# Substitutions in an antibody Fv directed at a Roadblock/LAMTOR2 domain

The target is a Roadblock/LAMTOR2 domain-containing protein from Bacteria candidate phyla.

Target sequence: MKIDDFTKIPRVLGAGLVSEDGFIIEGQAKFEYDTEKLGAIAARVVNRIKNSLGVAKASAIIYTKDNVLFLRDSADGIAFVICQKDANVGLVKIRLDKFA

Starting Fv, numbered sequentially along each chain: VH: EVQLVESGPALVKPTQTLTLTCSFSGFSLSDSSYIVSWIRQPPGKALEWLALIDYYDDSDYITYSSSLKTRLTISKDTSKSQVVLTMTNMDPVDTATYYCARILIGRIRSGIYIDLWGRGTLVTVSS VL: QPVLTQPPSASGTPGQRVTISCSGSSSNFGKAFVSWYQQVPGTAPKLLIYGNSKRPSGVPDRFSGSKSATSASLAISGLQSEDEADYYCAAYGLSGDESWVFGGGTKLTVL

Co-folded model of the target and the binder:
Amino acid sequence: MKIDDFTKIPRVLGAGLVSEDGFIIEGQAKFEYDTEKLGAIAARVVNRIKNSLGVAKASAIIYTKDNVLFLRDSADGIAFVICQKDANVGLVKIRLDKFA
Amino acid sequence: EVQLVESGPALVKPTQTLTLTCSFSGFSLSDSSYIVSWIRQPPGKALEWLALIDYYDDSDYITYSSSLKTRLTISKDTSKSQVVLTMTNMDPVDTATYYCARILIGRIRSGIYIDLWGRGTLVTVSS
Amino acid sequence: QPVLTQPPSASGTPGQRVTISCSGSSSNFGKAFVSWYQQVPGTAPKLLIYGNSKRPSGVPDRFSGSKSATSASLAISGLQSEDEADYYCAAYGLSGDESWVFGGGTKLTVL
Repeated sequence: MKIDDFTKIPRVLGAGLVSEDGFIIEGQAKFEYDTEKLGAIAARVVNRIKNSLGVAKASAIIYTKDNVLFLRDSADGIAFVICQKDANVGLVKIRLDKFA
Repeated sequence: EVQLVESGPALVKPTQTLTLTCSFSGFSLSDSSYIVSWIRQPPGKALEWLALIDYYDDSDYITYSSSLKTRLTISKDTSKSQVVLTMTNMDPVDTATYYCARILIGRIRSGIYIDLWGRGTLVTVSS
Repeated sequence: QPVLTQPPSASGTPGQRVTISCSGSSSNFGKAFVSWYQQVPGTAPKLLIYGNSKRPSGVPDRFSGSKSATSASLAISGLQSEDEADYYCAAYGLSGDESWVFGGGTKLTVL
């Protein structure tokens, strides 16, 4: 399963991989977001959790006013998925948990 | 060579059901980047989006124009590389050129857009 | 229902710069990608601009696109007689689902 496949899920706005430094490695988007800022935030959040709690891997589900942001460590970088609040959050989480 | 070719009747009588087929080659719906859609254009008028069919994880994802939803059915035939549109209860106002189109989900800064159109097929609804 | 509003017509003389606007009624317009399609009479539409401002291969650089939170614009510089066509903007997801909306189209006449 590629990270790009997540944009096929209804209400998913974009998905991608981010390096430890916050740079976009790959991804797709149906809506325009500041992808550099999103990438930097994804890396900062995941790395802060890992460093502060002393864990090797981290994931997060972040709810904002308009969106849900999923972040997960993976072998190939930090995976992110951004979706609308009415997305099938359970489906996205299950699929992302299986993303290597 | 990527192609989309529309086929179907040129003439339909009022109340009849229209069936249109889009035959495509050079790509697969199993590719996560591509979606097939139908769009129509009455003579001298604007483009009107009708429906799309997407394929993901062994499921079809279908969306219809809200105003025409009760009259439209879209399906695919994977073995023939075809997408089929059915529209019930045809009326003279449905006279239009019907286009098959491919939607591409592009790279993160490119967005989503129609990258390829078929040549279209004119359907006339008349007694 | 979301609407994309375009002027019904536009005109210019060869060499001029012409702009065609596309106004979005939906709160989702600011995040939407706009694409533009050129339709020469009697032919199918073709992609002219995607991703608000990007040109596919084979489209001359005198075509350009831009976008704001409520409006998109197609600009044609160095207008040529072959640019006489209908121009449509389109966007995905303005109603909050997977649906598409086209603008009403702009007929460009080259005087």

All structures and outcomes described here are computed predictions, and no binding has been measured.

## Round 1. Heavy-chain R107H

Heavy-chain R107, in CDR-H3, forms a salt bridge with target D4. With R107H installed, the Fv is predicted to be a far superior binder, and it becomes the working design.

The histidine only grazes target G27, Q28 and A29, while neighbouring heavy-chain I108 gains packing against A29. The salt bridge is evidently dispensable, and a shorter, largely neutral side chain may let the loop settle closer to this target strand.

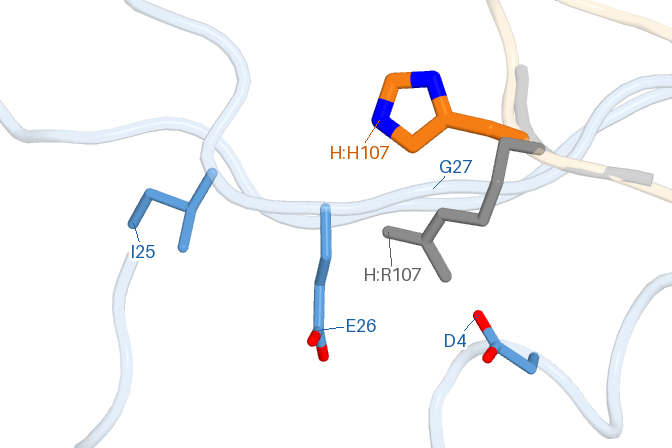
Heavy-chain R107H near target D4 and G27, with the old side chain in gray, the new one in orange and target residues in blue. Each close-up shows one of several predicted models, with close polar atoms joined by dashes; the text goes by what most predictions agree on, which may be fewer bonds.

## Round 2. Heavy-chain S32A/R109G/G111P

Heavy-chain S32, in CDR-H1, packs against and hydrogen-bonds to target D5 and K8. In CDR-H3, R109 rests on target T35 and G111 lies at the edge of target A29. Carrying S32A/R109G/G111P, the Fv is expected to bind far less readily.

No reliable bound arrangement emerges, so contacts cannot explain the loss. Removing the serine hydroxyl or altering loop flexibility with glycine and proline could each contribute.

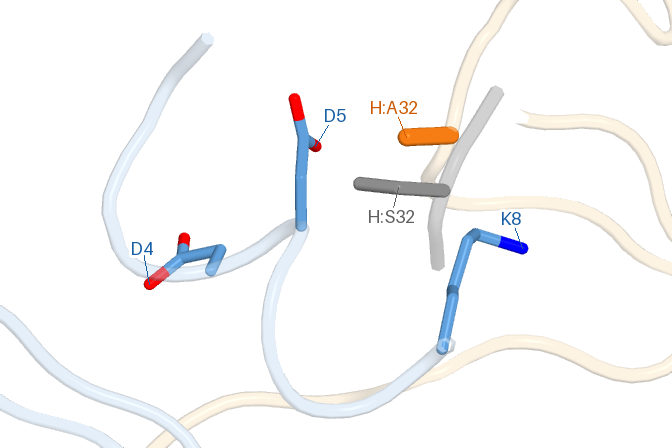
Heavy-chain S32A beside target D4, D5 and K8.

## Round 3. Heavy-chain S32L/I108L and light-chain F33R

Heavy-chain S32 contacts target D5 and K8, while heavy-chain I108 makes a backbone hydrogen bond with target G27 and nestles among G27, Q28, A29, T35 and F80. Light-chain F33, in CDR-L1, covers target K30, F31 and E32. If all three are replaced, predicted binding goes down sharply.

The complex cannot be modelled with confidence. Shape or charge changes in three loops at once, and no single substitution can be blamed.

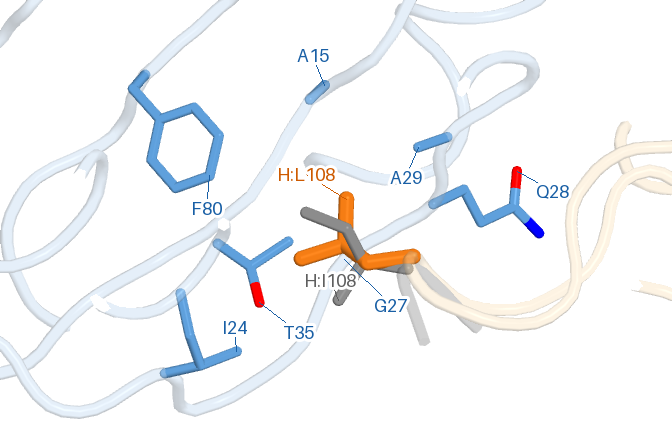
Heavy-chain I108L among target G27, Q28, A29, T35 and F80.

## Round 4. Heavy-chain I108E

Here heavy-chain I108 changes alone, at its site between the target's G27–A29 strand, T35 and F80. With glutamate in place, the Fv is predicted to be a far inferior binder.

The backbone bond to target G27 survives, but the packing disappears. Heavy-chain S32, S33 and R109 also lose contacts, although H107 gains a hydrogen bond to target D4. This partly hydrophobic site probably offers too little compensation for stripping water from a carboxylate.

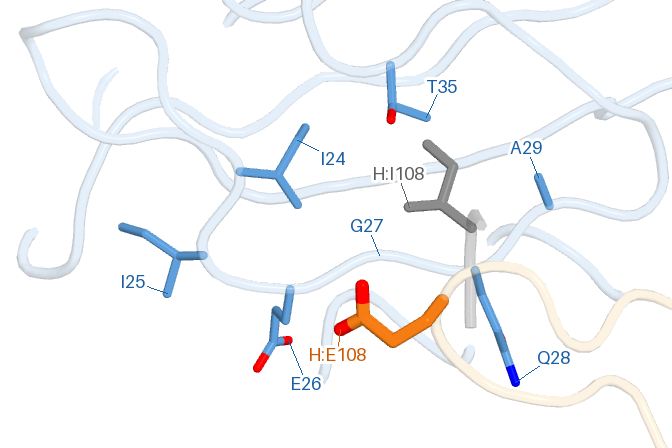
Heavy-chain I108E with target I24, G27, Q28, A29 and T35.

## Round 5. Heavy-chain D31N/D54Y and light-chain E98D

Heavy-chain D31, in CDR-H1, scarcely reaches target K8, whereas D54, in CDR-H2, packs against that lysine and forms a salt bridge with it. Light-chain E98, in CDR-L3, pairs with the charge of target K30. So substituted, the Fv is expected to bind more readily, and all three changes join R107H in the working design.

Heavy-chain N31 makes a backbone hydrogen bond to target K8, and Y54 keeps the packing there without the salt bridge. Light-chain D98 has no persistent contact. An aromatic ring may suit the lysine's long aliphatic stem, but the credit cannot be divided among the substitutions.

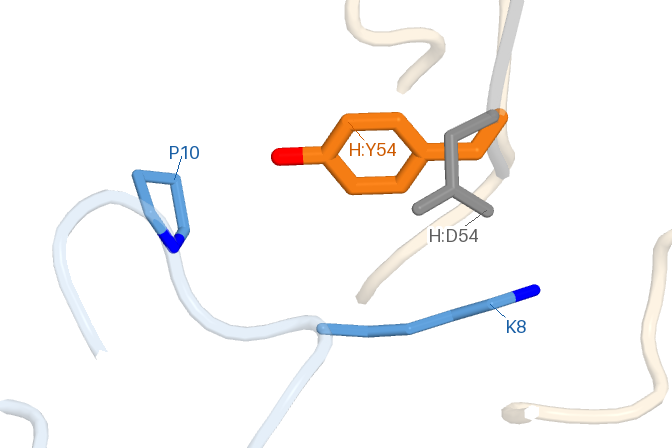
Heavy-chain D54Y beside target K8 and P10.

## Round 6. Heavy-chain Y56S/I105Y/H107R

Heavy-chain Y56, in CDR-H2, lies against target M1, K8 and I9 and hydrogen-bonds to R95. In CDR-H3, I105 contacts target T7, Q28 and K30, and H107 skims target G27–A29. If Y56S/I105Y/H107R is introduced, computed binding falls steeply.

No trustworthy complex is available to inspect. Restoring arginine reverses the favourable change of round 1 and plausibly contributes, though the other substitutions may matter too.

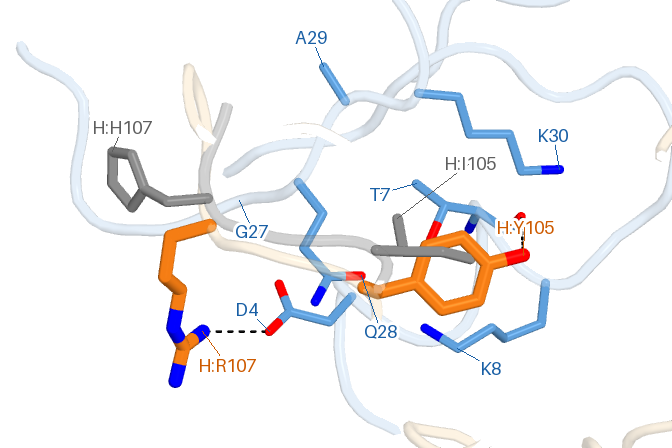
Heavy-chain I105Y/H107R with target D4, T7, K8, Q28 and K30.

## Round 7. Heavy-chain Y34I/Y56Q and light-chain F33Y

Heavy-chain Y34, in CDR-H1, makes a backbone hydrogen bond to target K8, and heavy-chain Y56 spans target M1, K8, I9 and R95. Light-chain F33 lies across target K30–E32. With these aromatic residues replaced, the Fv is modelled as a much poorer binder.

Heavy-chain I34 retains the backbone bond. Heavy-chain Q56 keeps target K8 and bonds to the D5 backbone, but gives up M1, I9 and R95. Light-chain Y33 loses target K30. Reduced packing at these last two positions is a likely cause, though neither is isolated.

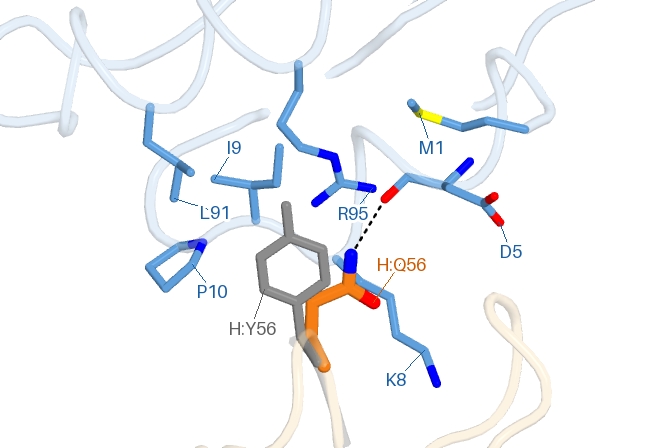
Heavy-chain Y56Q among target M1, D5, K8, I9 and R95.

## Round 8. Light-chain Y92V

Light-chain Y92, in CDR-L3, presses against target K30 and F31. Bearing Y92V, the Fv is predicted to bind much less readily.

Valine only brushes target F31, and heavy-chain I105 and I112 both lose their packing with target K30. New contacts, including a salt bridge from light-chain D98 to that lysine, do not compensate. The tyrosine may help hold K30 where both antibody chains can reach it.

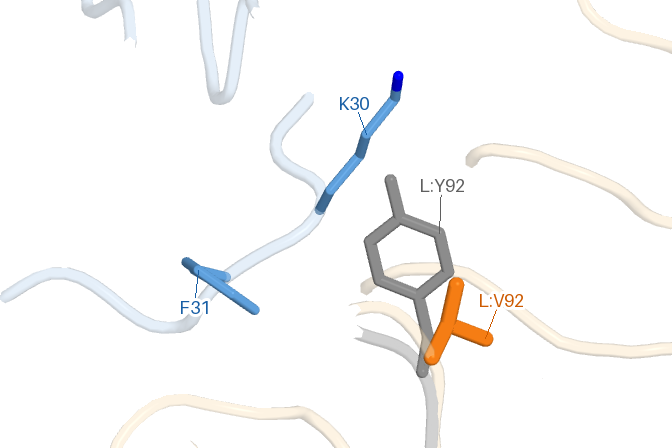
Light-chain Y92V beside target K30 and F31.

## Round 9. Heavy-chain S32A/S33Y/I105Y

In CDR-H1, the side chains of S32 and S33 hydrogen-bond to target D5 and Q28 respectively. Heavy-chain I105 packs with target T7, Q28 and K30 and makes a backbone bond to Q28. When these substitutions are made, predicted binding goes down substantially.

Those hydrogen bonds vanish. Heavy-chain A32 retains target K8, Y33 leans on target Q28, and Y105 meets target K8 and K30. Heavy-chain I112 and light-chain Y92 also lose packing. Together, the changes seem to disturb a close polar fit.

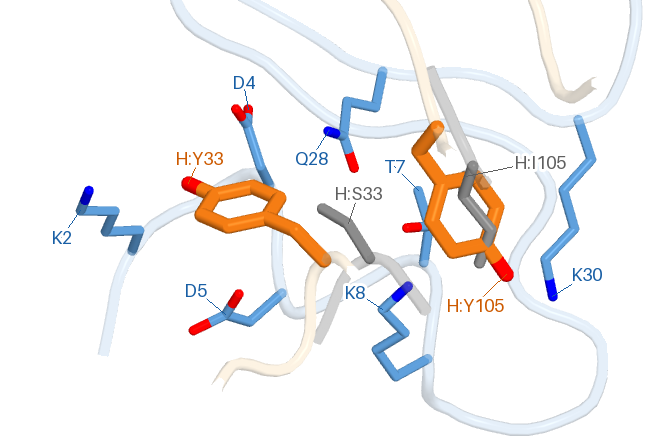
Heavy-chain S33Y/I105Y with target D5, T7, K8, Q28 and K30.

## Round 10. Light-chain Y92I

The light-chain tyrosine lying against target K30 and F31 now becomes isoleucine. With Y92I installed, the Fv is expected to prove far inferior.

Isoleucine makes only glancing contact with either residue. As with valine, heavy-chain I105 loses target K30 while light-chain D98 gains a salt bridge to it. Hydrophobicity alone appears insufficient here, and the reach or flat face of the ring probably matters.

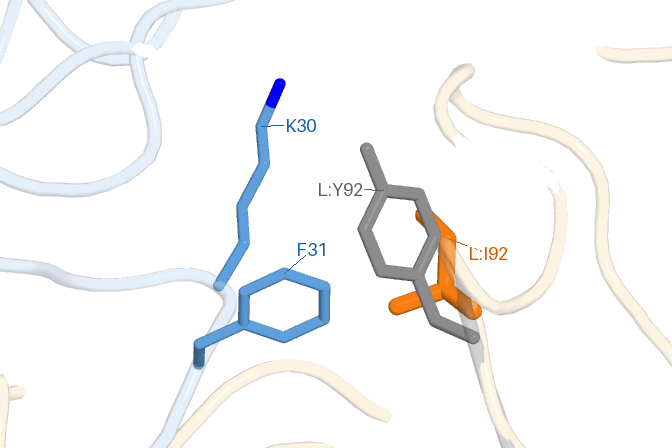
Light-chain Y92I beside target K30 and F31.

## Round 11. Heavy-chain S33Y/Y54D and light-chain F33V

Heavy-chain S33 hydrogen-bonds to target Q28, heavy-chain Y54 rests on target K8, and light-chain F33 covers target K30–E32. Thus altered, the Fv is computed to bind far less readily.

Heavy-chain Y33 packs with target Q28 and bonds to D4, and heavy-chain D54 recovers its salt bridge. However, light-chain V33 misses target K30, and heavy-chain S32 loses its backbone bond to target K8. The new polar contacts apparently cannot offset these losses.

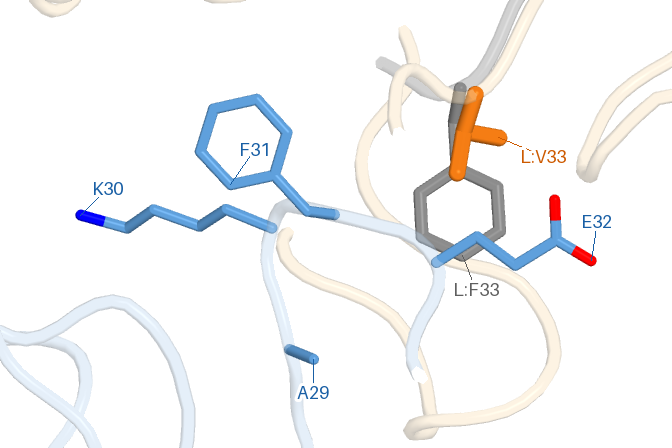
Light-chain F33V with target A29, K30, F31 and E32.

## Round 12. Heavy-chain Y34F/G111N and light-chain F33Y

Heavy-chain Y34 has a backbone bond to target K8, heavy-chain G111 just reaches target A29, and light-chain F33 sits over target K30–E32. If these substitutions are combined, modelled binding drops steeply.

The Fv cannot be placed confidently, leaving the cause open. The aromatic changes only remove or add a hydroxyl, but asparagine might also restrict a CDR-H3 conformation that glycine permits.

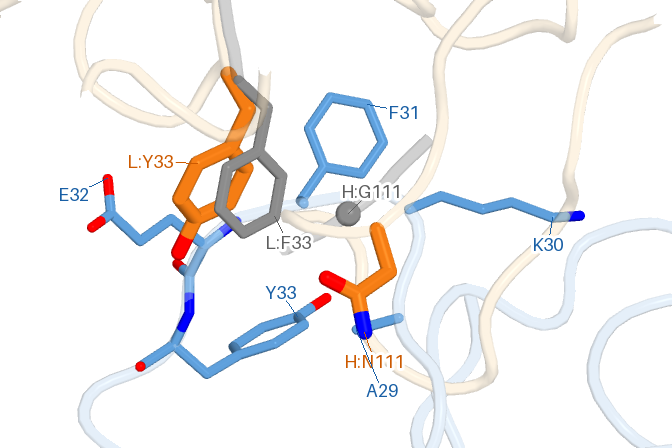
Light-chain F33Y and heavy-chain G111N, superimposed on the earlier design's pose, near target A29–Y33.

## Round 13. Heavy-chain G106Y

Heavy-chain G106, in CDR-H3, makes marginal contact with target G27–A29. With tyrosine there, the Fv is predicted to be a much weaker binder.

The ring adds no firm contact. Heavy-chain S32 loses packing with target D5 and S33 loses its bond to target Q28, while light-chain A32 gains target F31. The local contacts explain little, but the extra bulk may shift neighbouring loops.

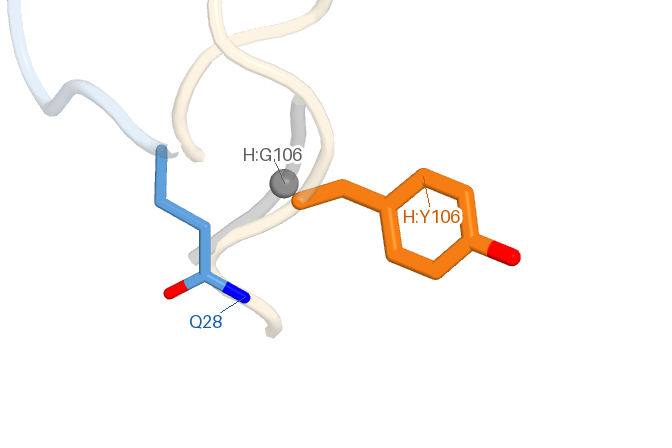
Heavy-chain G106Y beside target Q28.

## Round 14. Heavy-chain I105Y/I108S and light-chain K31D

Heavy-chain I105 and I108 pack along the target strand around Q28. Light-chain K31, in CDR-L1, touches target F31 and shares a backbone hydrogen bond with E32. Carrying the three substitutions, the Fv is expected to bind far less readily.

No dependable binding geometry results. Serine probably forfeits hydrophobic packing at heavy-chain position 108, as glutamate does, but its share of the loss is unknown.

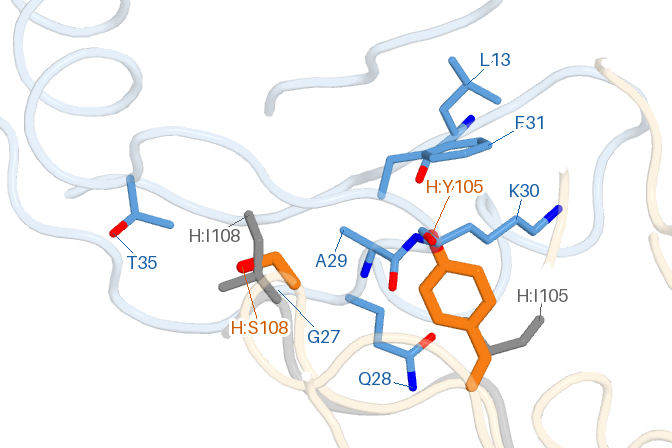
Heavy-chain I105Y/I108S, superimposed on the earlier design's pose, near target G27–F31 and T35.

## Round 15. Light-chain G96L

Light-chain G96, in CDR-L3, makes a backbone hydrogen bond to target Q84. If it becomes leucine, predicted binding stays about the same, and the working design keeps glycine.

Leucine lacks the bond and only skirts target R11 and Q84. That bond therefore seems to contribute little, and the site appears to have room for a larger residue.

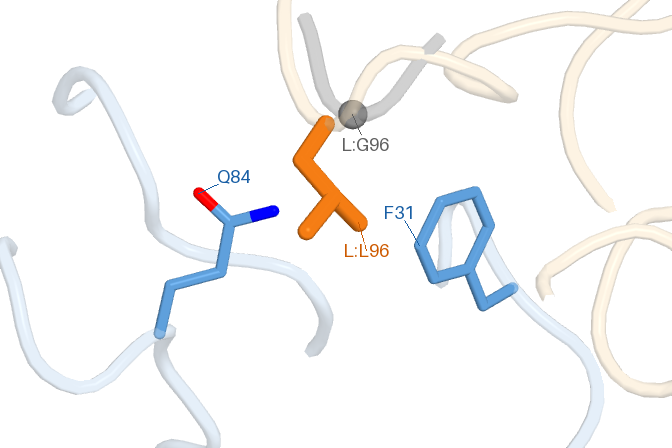
Light-chain G96L with target F31 and Q84.

## Round 16. Light-chain F33V

Light-chain F33, which spans target K30, F31 and E32, now changes alone. With F33V installed, the Fv is modelled as a far inferior binder.

Valine retains only target E32, and heavy-chain S32 loses packing with target D5. A small branched side chain probably cannot cover the surface that the ring does. This substitution could by itself account for the outcome of round 11.

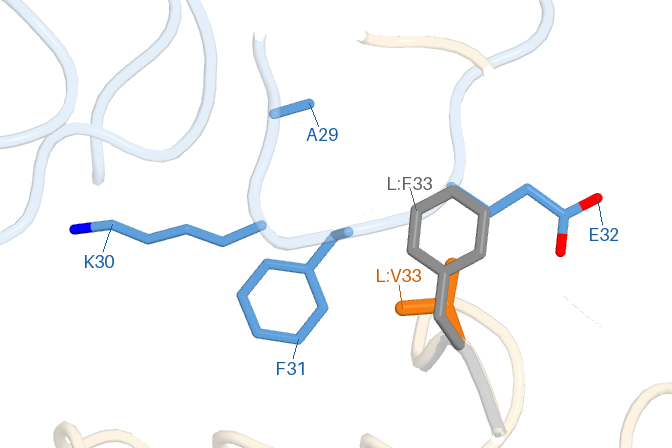
Light-chain F33V beside target A29–E32.

## Round 17. Heavy-chain S33M/Y56L and light-chain G93K

Heavy-chain S33 bonds to target Q28, and heavy-chain Y56 bonds to target R95 while packing with M1, K8 and I9. Light-chain G93, in CDR-L3, grazes target F31. So modified, the Fv is predicted to bind much less readily.

The modelled complex is too uncertain to interpret. The loss of hydrogen-bonding hydroxyls and crowding beside light-chain Y92 are both possible causes.

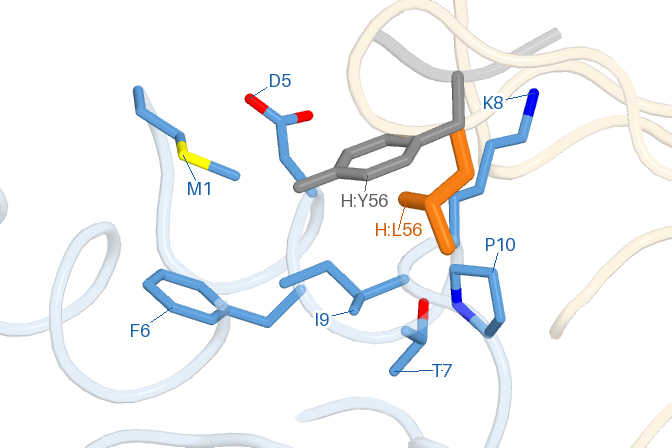
Heavy-chain Y56L, superimposed on the earlier design's pose, near target M1, D5, K8 and I9.

## The resulting design

The best design is that of round 5, which carries heavy-chain D31N/D54Y/R107H and light-chain E98D. It is predicted to bind far better than the starting Fv, and its interface is modelled with confidence.

Final sequence: VH: EVQLVESGPALVKPTQTLTLTCSFSGFSLSNSSYIVSWIRQPPGKALEWLALIYYYDDSDYITYSSSLKTRLTISKDTSKSQVVLTMTNMDPVDTATYYCARILIGHIRSGIYIDLWGRGTLVTVSS VL: QPVLTQPPSASGTPGQRVTISCSGSSSNFGKAFVSWYQQVPGTAPKLLIYGNSKRPSGVPDRFSGSKSATSASLAISGLQSEDEADYYCAAYGLSGDDSWVFGGGTKLTVL

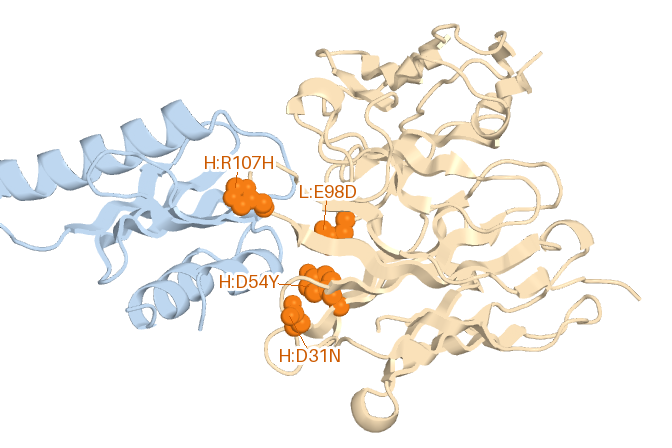
The whole final complex, with the target in pale blue, the Fv in pale orange and side chains that differ from the start as orange spheres.

## What the target wants from a binder

The predictions favour close packing along target G27–E32. Heavy-chain position 108 suits a hydrophobic residue such as isoleucine, reaching towards target T35 and F80. Histidine is preferred to arginine at heavy-chain 107, and glycine to tyrosine at 106. Over target K30 and F31, light-chain F33 and Y92 appear to need their aromatic rings. Single substitutions support each of these preferences.

The evidence elsewhere comes from combined substitutions and is less certain. It favours small hydrogen-bonding serines at heavy-chain 32 and 33, facing target D5 and Q28, tyrosines at heavy-chain 54 and 56 around target K8, and isoleucine at heavy-chain 105.

The predictions argue against a carboxylate at heavy-chain 108, added bulk at 106, and small aliphatic replacements for the light-chain rings. They also give little reason to prize salt bridges over packing, since both predicted improvements give up charge pairs, and several variants that gain one fare far worse.